Designing a minibinder against a FeoA family protein

The surface covered by this binder, on a FeoA family protein from Synergistota, consists of an exposed β-strand edge and a neighbouring helix, with hydrophobic side chains between them and charged ones around the rim. The binder is a 64-residue protein built from β-strands. All structures and binding effects described here are computed predictions, not measurements.

Target sequence: MGMAKETRLSELAPGIAARVTGVEGDKDLRRRVLDMGLVPGTEVRVQRRAPLGDPVSVVFRGYELSLRLPEAQSVRVALCGGGCGGCGGCGGCR

Starting binder sequence: SSIRVRIRRLDENSVVVFLEDENGRRKAFLIDLNKPDEYFAEFPDSGTSARIVVVGGRVYIFVQ

Predicted complex (target, then binder):
């Protein structure tokens, strides 16, 4: 069992930045999410969420990307722990 | 309307719709072609919007 602060993109509140640690789900879902560029190491920030939590809007790579809830649930993230360099230094300051 | 639209096929069942308004604001939508669905995109700075409809394995985009 890991002790890291890890959650799903679908659980983040608007304004929260995080780093993708992995993608789970069935094969087609994982490929779709990974091919969009949501790969481990990618930094994302939740822009907004619709009232029912779907869709989830995130900013990454210069785009505001809208994800349906199953897609957002498939993305594992580690929270940026209020670090010295923002999301660029997630997992600790150096 | 001045929204630039680009569609990228990822695989047999998936596409990405990219929208860019005249101010350079960029939005993207990851779409499962097997799931009938609807997305709305608003670009408040330019006063434009778009509706994306997924039906029958196809994507239809209406700029407003």
């Amino acid at each position: 069992m890991g002790m890291a602060k890890e959650t799903r993109l679908s659980e983040l509140a608007p304004g929260i930045a995080a780093r993708v640690t992995g993608v789970e789900g069935d094969k087609d879902l994982r490929r779709r999410v990974l091919d969009m560029g949501l790969v481990p190491g990618t930094e994302v920030r939740v822009q907004r969420r619709a009232p029912l939590g779907d869709p989830v809007s995130v900013v990454f790579r210069g785009y505001e990307l809208s994800l349906r809830l199953p897609e957002a649930q498939s993305v594992r993230v580690a929270l940026c722990g209020g670090g010295c360099g923002g999301c660029g230094g997630c997992g600790g300051c150096r | 309307s001045s929204i630039r639209v680009r569609i990228r096929r990822l695989d047999e069942n998936s596409v990405v719709v990219f929208l860019e308004d005249e101010n350079g604001r960029r939005k993207a939508f990851l779409i499962d072609l097997n799931k009938p669905d609807e997305y709305f995109a608003e670009f408040p700075d330019s006063g434009t919007s778009a509706r994306i409809v997924v039906v029958g394995g196809r994507v239809y985009i209406f700029v407003q």

The binder's third strand pairs with the target's edge, its Arg26 and Ala28 making backbone hydrogen bonds to target Glu64 and Ser66. Binder Val16, Phe18 and Leu30 gather around Met36 of the target helix, while binder Asp37, Glu38 and Tyr39 meet Arg68 in a target loop. Each variant is made from the running best, initially this starting design, and is compared with it.

F29L is predicted to render the binder far less potent at binding the target. Binder Phe29, in the third strand, rests against target Ser66, and with leucine in its place no reliable bound arrangement emerges. The flat ring may brace the pairing strand in a way that a branched side chain cannot. The starting design is retained.

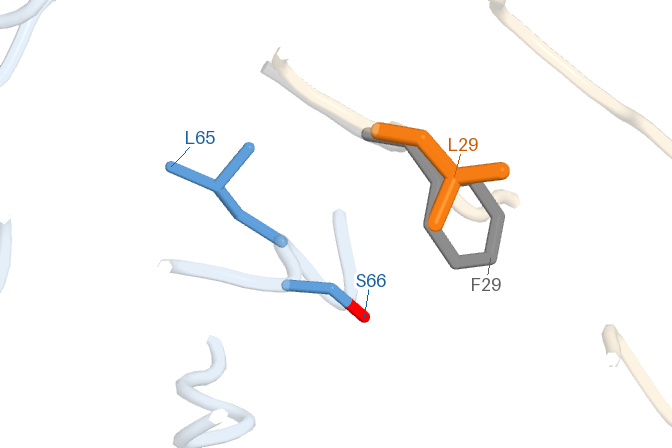
F29L is shown beside target Leu65 and Ser66, with the old side chain in gray, the new one in orange and target residues in blue. These views use one predicted model apiece and draw its polar contacts as dashes; the text goes by what most predictions agree on, which may be fewer bonds.

V16A+K27R+I61V, compared with the running best, is predicted to enhance affinity for the target. In the binder's third strand, Arg27 keeps the lysine's salt bridge to target Glu64 and also lies against that residue, although it approaches the positive target Arg48. Binder Ala16, in the second strand, still touches target Met36, and position 61, in the sixth, has no consistent target contact. The gain cannot be assigned to any one mutation, and all three pass into the new running best.

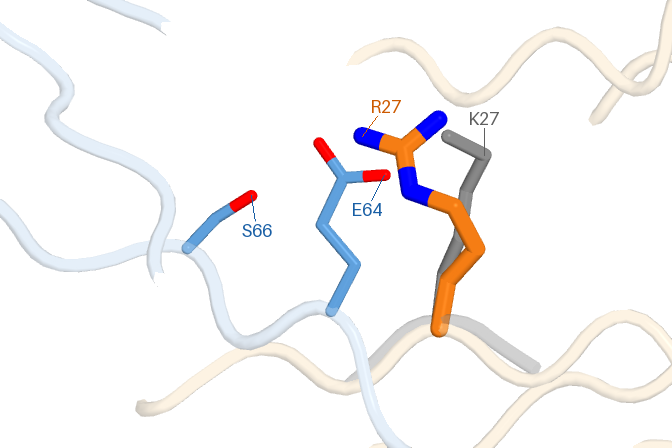
K27R is shown with target Glu64 and Ser66.

With R26K+R27V+A28M, the binder is expected to hold the target much more loosely. These consecutive third-strand positions normally cover target Tyr63 and Leu65, form the salt bridge to Glu64 and pair with the target backbone. The variant has no dependable modelled complex, so lost side-chain contacts cannot be distinguished from crowding by the methionine. The mutations are discarded.

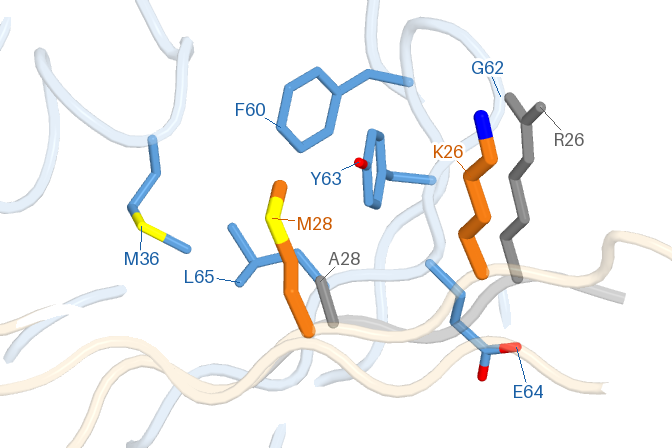
A28M and R26K are shown near target Met36, Tyr63, Glu64 and Leu65.

The S14E variant, built from the running best, is predicted to be by far the weaker binder. Ser14, in the binder's second strand, touches and hydrogen-bonds to Arg32 of the target helix. Glutamate might seem a natural partner for arginine, yet the variant cannot be placed on the target with confidence. The site may be too tight for it, or nearby target Asp28 may repel it. Serine stays.

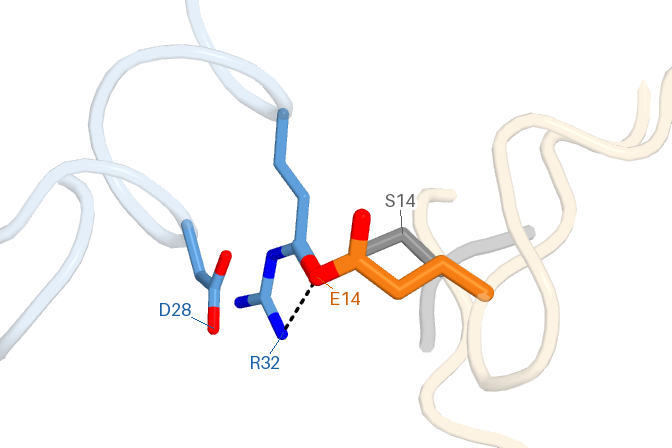
S14E is shown with target Asp28 and Arg32.

Next to the running best, the Y39W variant is predicted to bind the target better. Tyr39, in the binder's fourth strand, contacts only target Arg68, whereas tryptophan also reaches target Pro55, Ser66 and Leu67. The larger indole ring probably covers surface that tyrosine leaves exposed. This variant becomes the running best.

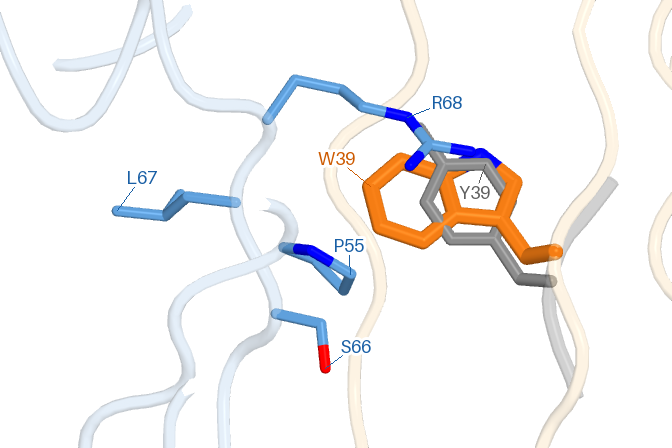
Y39W is shown with target Pro55, Ser66, Leu67 and Arg68.

D32Q renders the binder neither more nor less potent in the prediction. Binder Asp32, in the third strand, forms a salt bridge with target Arg32, while glutamine only grazes target Arg32 and Glu71. Binder Leu10 and Asp11 also lose their contacts with target Asp35 and Arg31, respectively, and Asp11 escapes the like charge of Asp35. Either the salt bridge contributes little or these changes offset one another. The mutation is not kept.

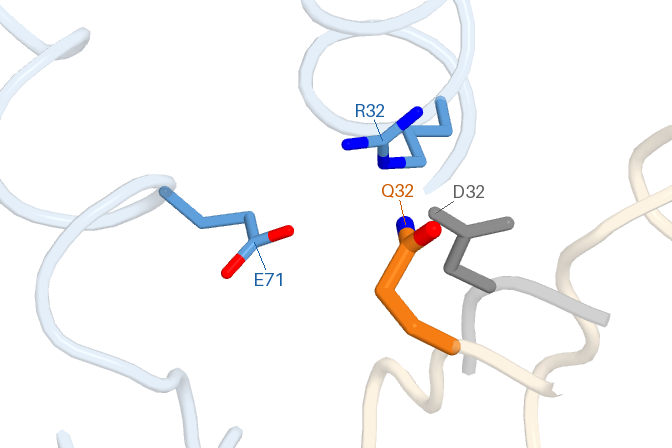
D32Q is shown with target Arg32 and Glu71.

A16G+A28L, compared with the running best, is predicted to reduce affinity sharply. Glycine at binder position 16 gives up the alanine's contact with target Met36. Binder Leu28 preserves the strand pairing and reaches Met36 itself, but binder Phe18 loses its hold on that methionine. Binder Leu30 also loses a backbone hydrogen bond to target Ser66, and binder Asp11 leaves target Arg31. Leucine may wedge the surfaces apart, and glycine may loosen the second strand. Neither is kept.

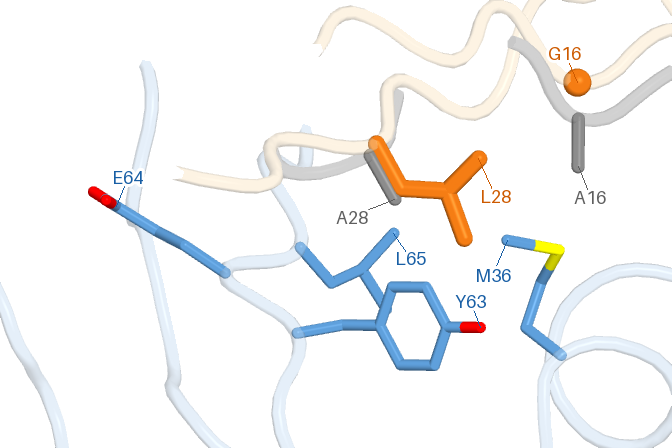
A28L and A16G are shown with target Met36, Tyr63, Glu64 and Leu65.

With R26H, the binder is expected to bind the target more loosely, so arginine remains. Both residues at this third-strand position lie against target Tyr63 and hydrogen-bond through the backbone to target Glu64. The contacts therefore do not explain the loss.

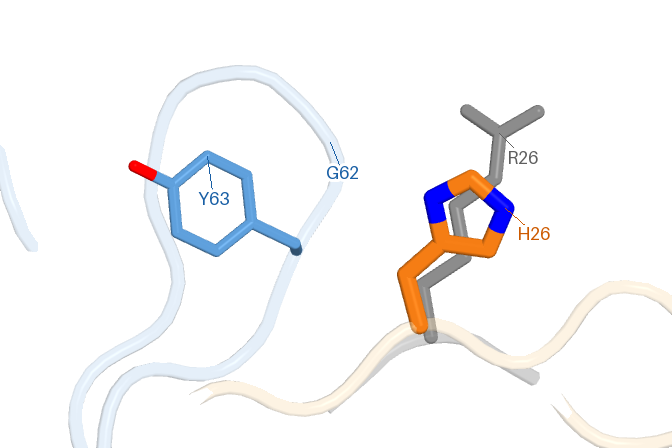
R26H is shown with target Gly62 and Tyr63.

The R27K variant, built from the running best, is computed to be neither stronger nor weaker. Like arginine, lysine forms a salt bridge with target Glu64 and sits near target Arg48. Binder Arg27 is retained, although this reversal suggests that K27R alone does not account for the earlier gain from V16A+K27R+I61V.

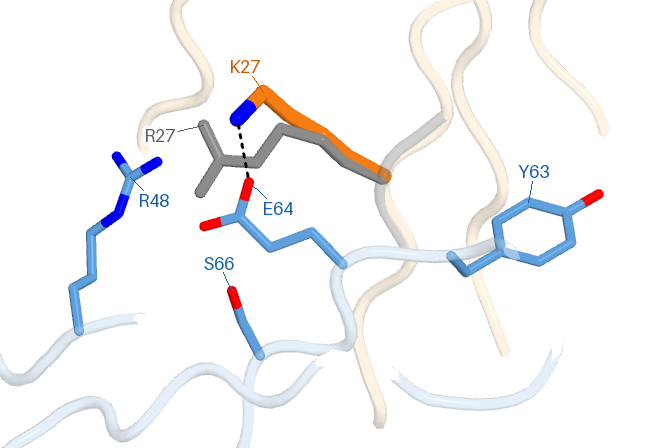
R27K is shown with target Arg48, Tyr63, Glu64 and Ser66.

Next to the running best, the R9K+R27K+W39Y variant is predicted to bind worse. Binder position 9, in the first strand, has no lasting target contact, and Lys27 keeps the salt bridge to target Glu64. Binder Tyr39, however, gives up target Pro55, Ser66 and Leu67, and the backbone bond from binder Leu30 to Ser66 disappears. Since Y39W helps on its own and R27K is neutral, removal of the tryptophan is the likeliest cause. The running best stands.

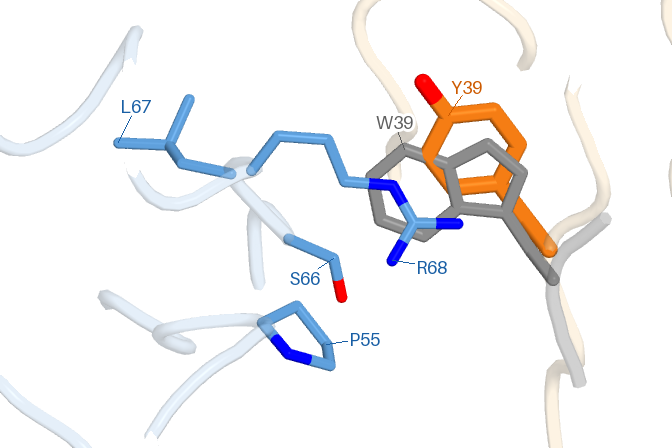
W39Y is shown with target Pro55, Ser66, Leu67 and Arg68.

S2P+S14A is predicted to render the binder more potent. Position 2 lies in a binder loop with no steady hold on the target. Binder Ala14 loses the serine's hydrogen bond but still touches target Arg32. Meanwhile, Leu10 and Asp11 of the binder's first strand shift from target Asp35 and Arg31 onto Arg32, so that Asp11 exchanges a like-charge neighbour for a salt bridge. This rearrangement plausibly supplies the gain, though neither mutation is tested alone. Both enter the running best.

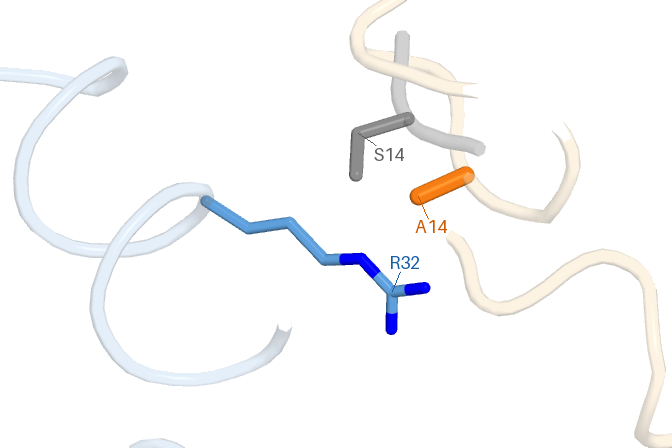
S14A is shown with target Arg32.

A28G, compared with the running best, is predicted to preserve affinity. Glycine makes the same backbone hydrogen bonds to target Glu64 and Ser66 as alanine, which suggests that this binder position works chiefly through its main chain. Alanine is retained.

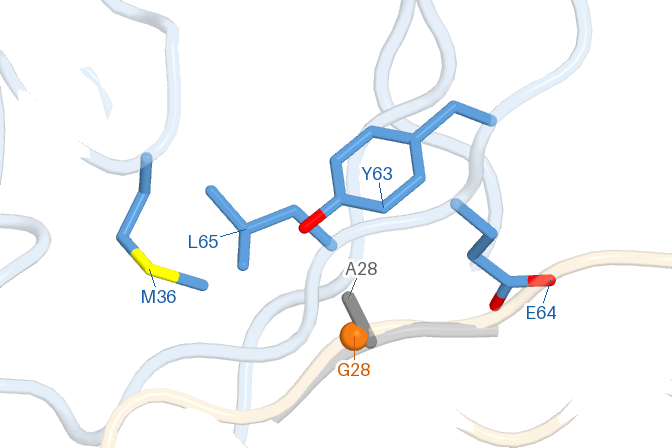
A28G is shown with target Met36, Tyr63, Glu64 and Leu65.

With R8K, the binder is expected to bind much as the running best does. Arg8, in the binder's first strand, only brushes target Asp35, and lysine makes no persistent contact. Binder Asp11 stops packing against target Arg32 but keeps its salt bridge. These small losses appear to cost little, and the running best is unchanged.

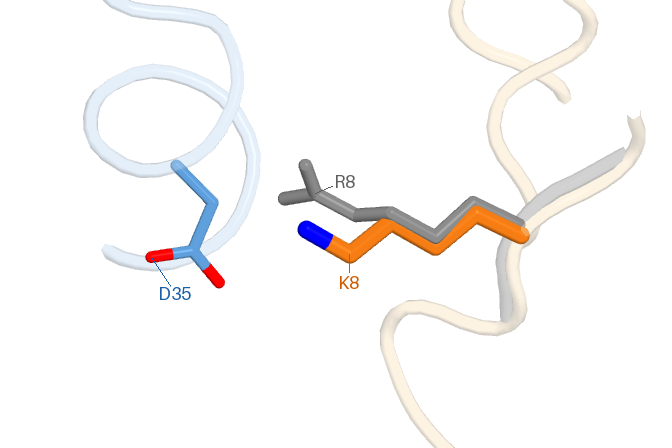
R8K is shown with target Asp35.

The D11Y+A28L+W39T variant, built from the running best, is predicted to be much the weaker binder. It removes the charge with which binder Asp11 pairs with target Arg32, adds bulk at the strand pairing, and replaces the indole lying across target Pro55 and Ser66 to Arg68 with a small side chain. No convincing complex results, and any of the three could contribute. All are dropped.

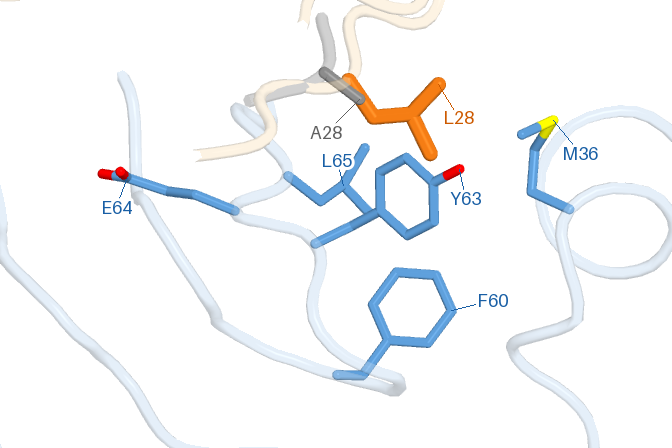
A28L is shown near target Met36, Phe60, Tyr63 and Leu65.

Next to the running best, the D11E+D37E variant is computed to bind worse. Binder Glu11 still forms a salt bridge with target Arg32, as does fourth-strand Glu37 with target Arg68, so the contacts offer no explanation. One possibility is that longer, more flexible side chains cost more to hold in place. Both aspartates stay.

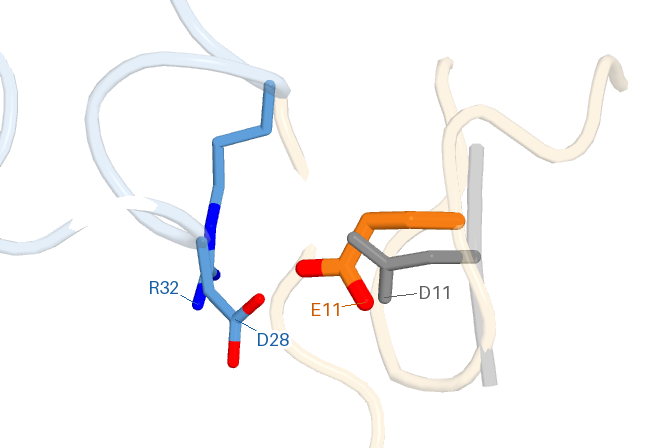
D11E is shown with target Asp28 and Arg32.

D11S+R26G is predicted to render the binder far less potent. Binder Ser11 no longer engages target Arg32, and binder Leu10 leaves it too. Binder Gly26 keeps the backbone bond to target Glu64 but has no side chain to lay against target Tyr63. New contacts, from binder Asp32 to target Arg32 and from binder Leu30 to target Val33, apparently fail to compensate. Either mutation may be responsible, and neither is adopted.

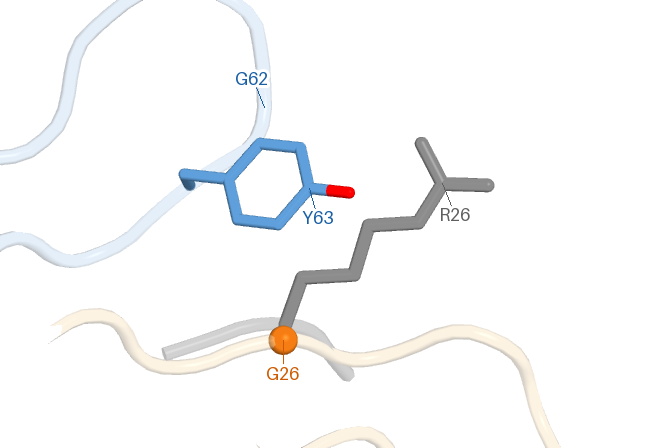
R26G is shown with target Gly62 and Tyr63.

R27K+A28F, compared with the running best, is predicted to reduce affinity. Binder Lys27 keeps the salt bridge to target Glu64, though not the close packing. Binder Phe28 maintains the strand pairing and adds contacts with target Met36, Tyr63 and Leu65, but binder Leu10 and Phe18 both lose Met36. Because R27K alone was neutral earlier, the ring is the likelier cause, perhaps gaining its contacts by displacing its neighbours. The variant is set aside.

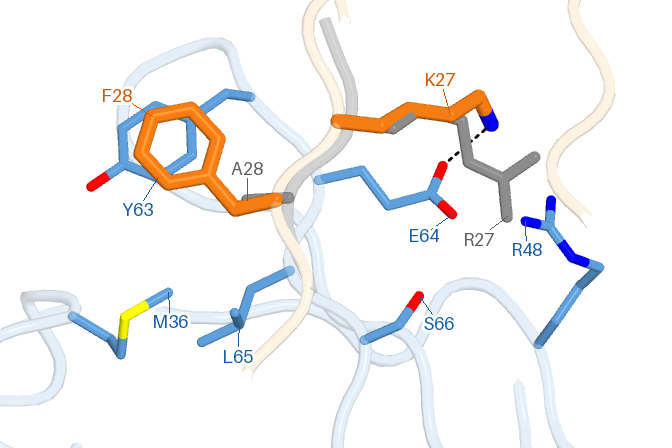
A28F and R27K are shown near target Met36, Arg48, Tyr63, Glu64 and Leu65.

With R4I+R27L+P36E, the binder is expected to bind about as tightly as the running best. Binder positions 4, in the first strand, and 36, in a loop, have no regular target contact before or after. Binder Leu27 lies against target Glu64 without a salt bridge, but also without a like charge beside target Arg48, and binder Asp11 gains a salt bridge to target Arg31. These effects may cancel. The mutations are not carried forward.

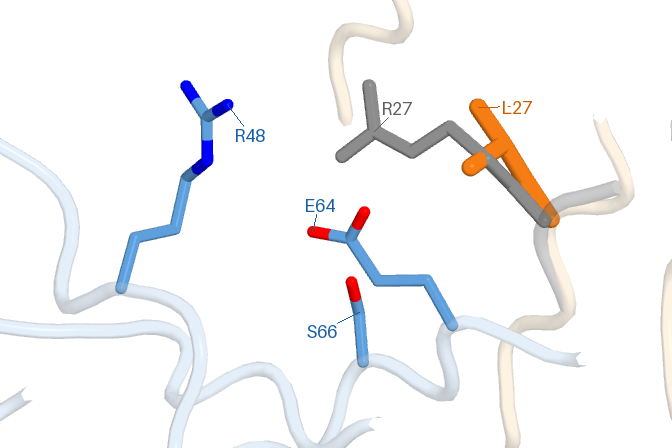
R27L is shown with target Arg48, Glu64 and Ser66.

Next to the running best, the L30Q+D37W+W39T variant is predicted to bind far worse. Leu30, in the binder's third strand, nestles among target Arg32, Met36, Leu67 and Glu71, where polar glutamine is probably a poor substitute. The other mutations remove the charge paired with target Arg68 and the indole beside it. The variant has no trustworthy bound structure, so the separate effects remain unknown, and it is discarded.

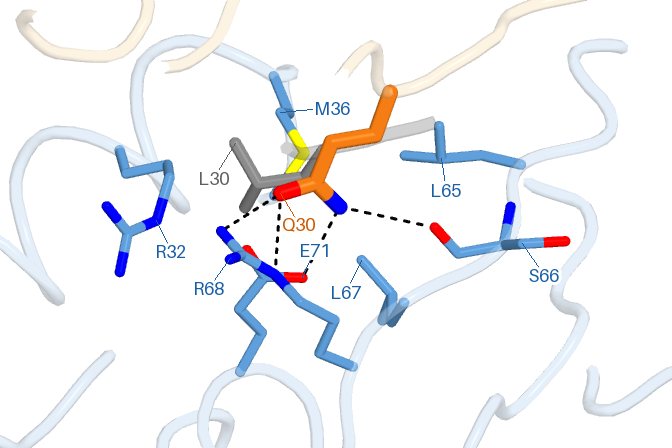
L30Q is shown near target Arg32, Met36, Leu67 and Glu71.

The overall best design carries S2P+S14A+V16A+K27R+Y39W+I61V. It is predicted to bind far better than the starting design, and its interface is modelled with confidence.

Final binder sequence: SPIRVRIRRLDENAVAVFLEDENGRRRAFLIDLNKPDEWFAEFPDSGTSARIVVVGGRVYVFVQ

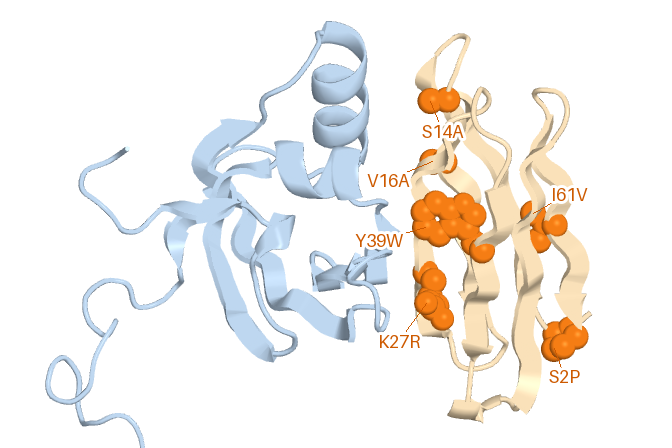
The final complex is shown with the target in pale blue, the binder in pale orange and the side chains that differ from the start as orange spheres.

The predictions favor a binder whose third strand pairs, through positions 26, 28 and 30, with the backbone of target Glu64 and Ser66. Along that strand they favor arginine at 26 against target Tyr63, alanine or glycine at 28, and phenylalanine at 29. Leucine at 30 appears well suited to target Met36 and Leu67, although it is never varied alone. Position 27 is more permissive, accepting arginine, lysine and, in one combination, leucine.

On the flanks, the favored binder surrounds target Met36 with Leu10, Ala16 and Phe18, and meets target Arg32 with Asp11 and a small residue at 14. It pairs Asp37 with target Arg68 and lays Trp39 across target Pro55 and Ser66 to Arg68, the one gain traced to a single mutation. The predictions disfavor glutamate at 14, histidine at 26 and leucine at 29. With less certainty, since the mutations come in groups, they also disfavor bulk at 28, glycine at 16 or 26, a small residue at 39, and lengthening or removing the acidic side chains at 11 and 37.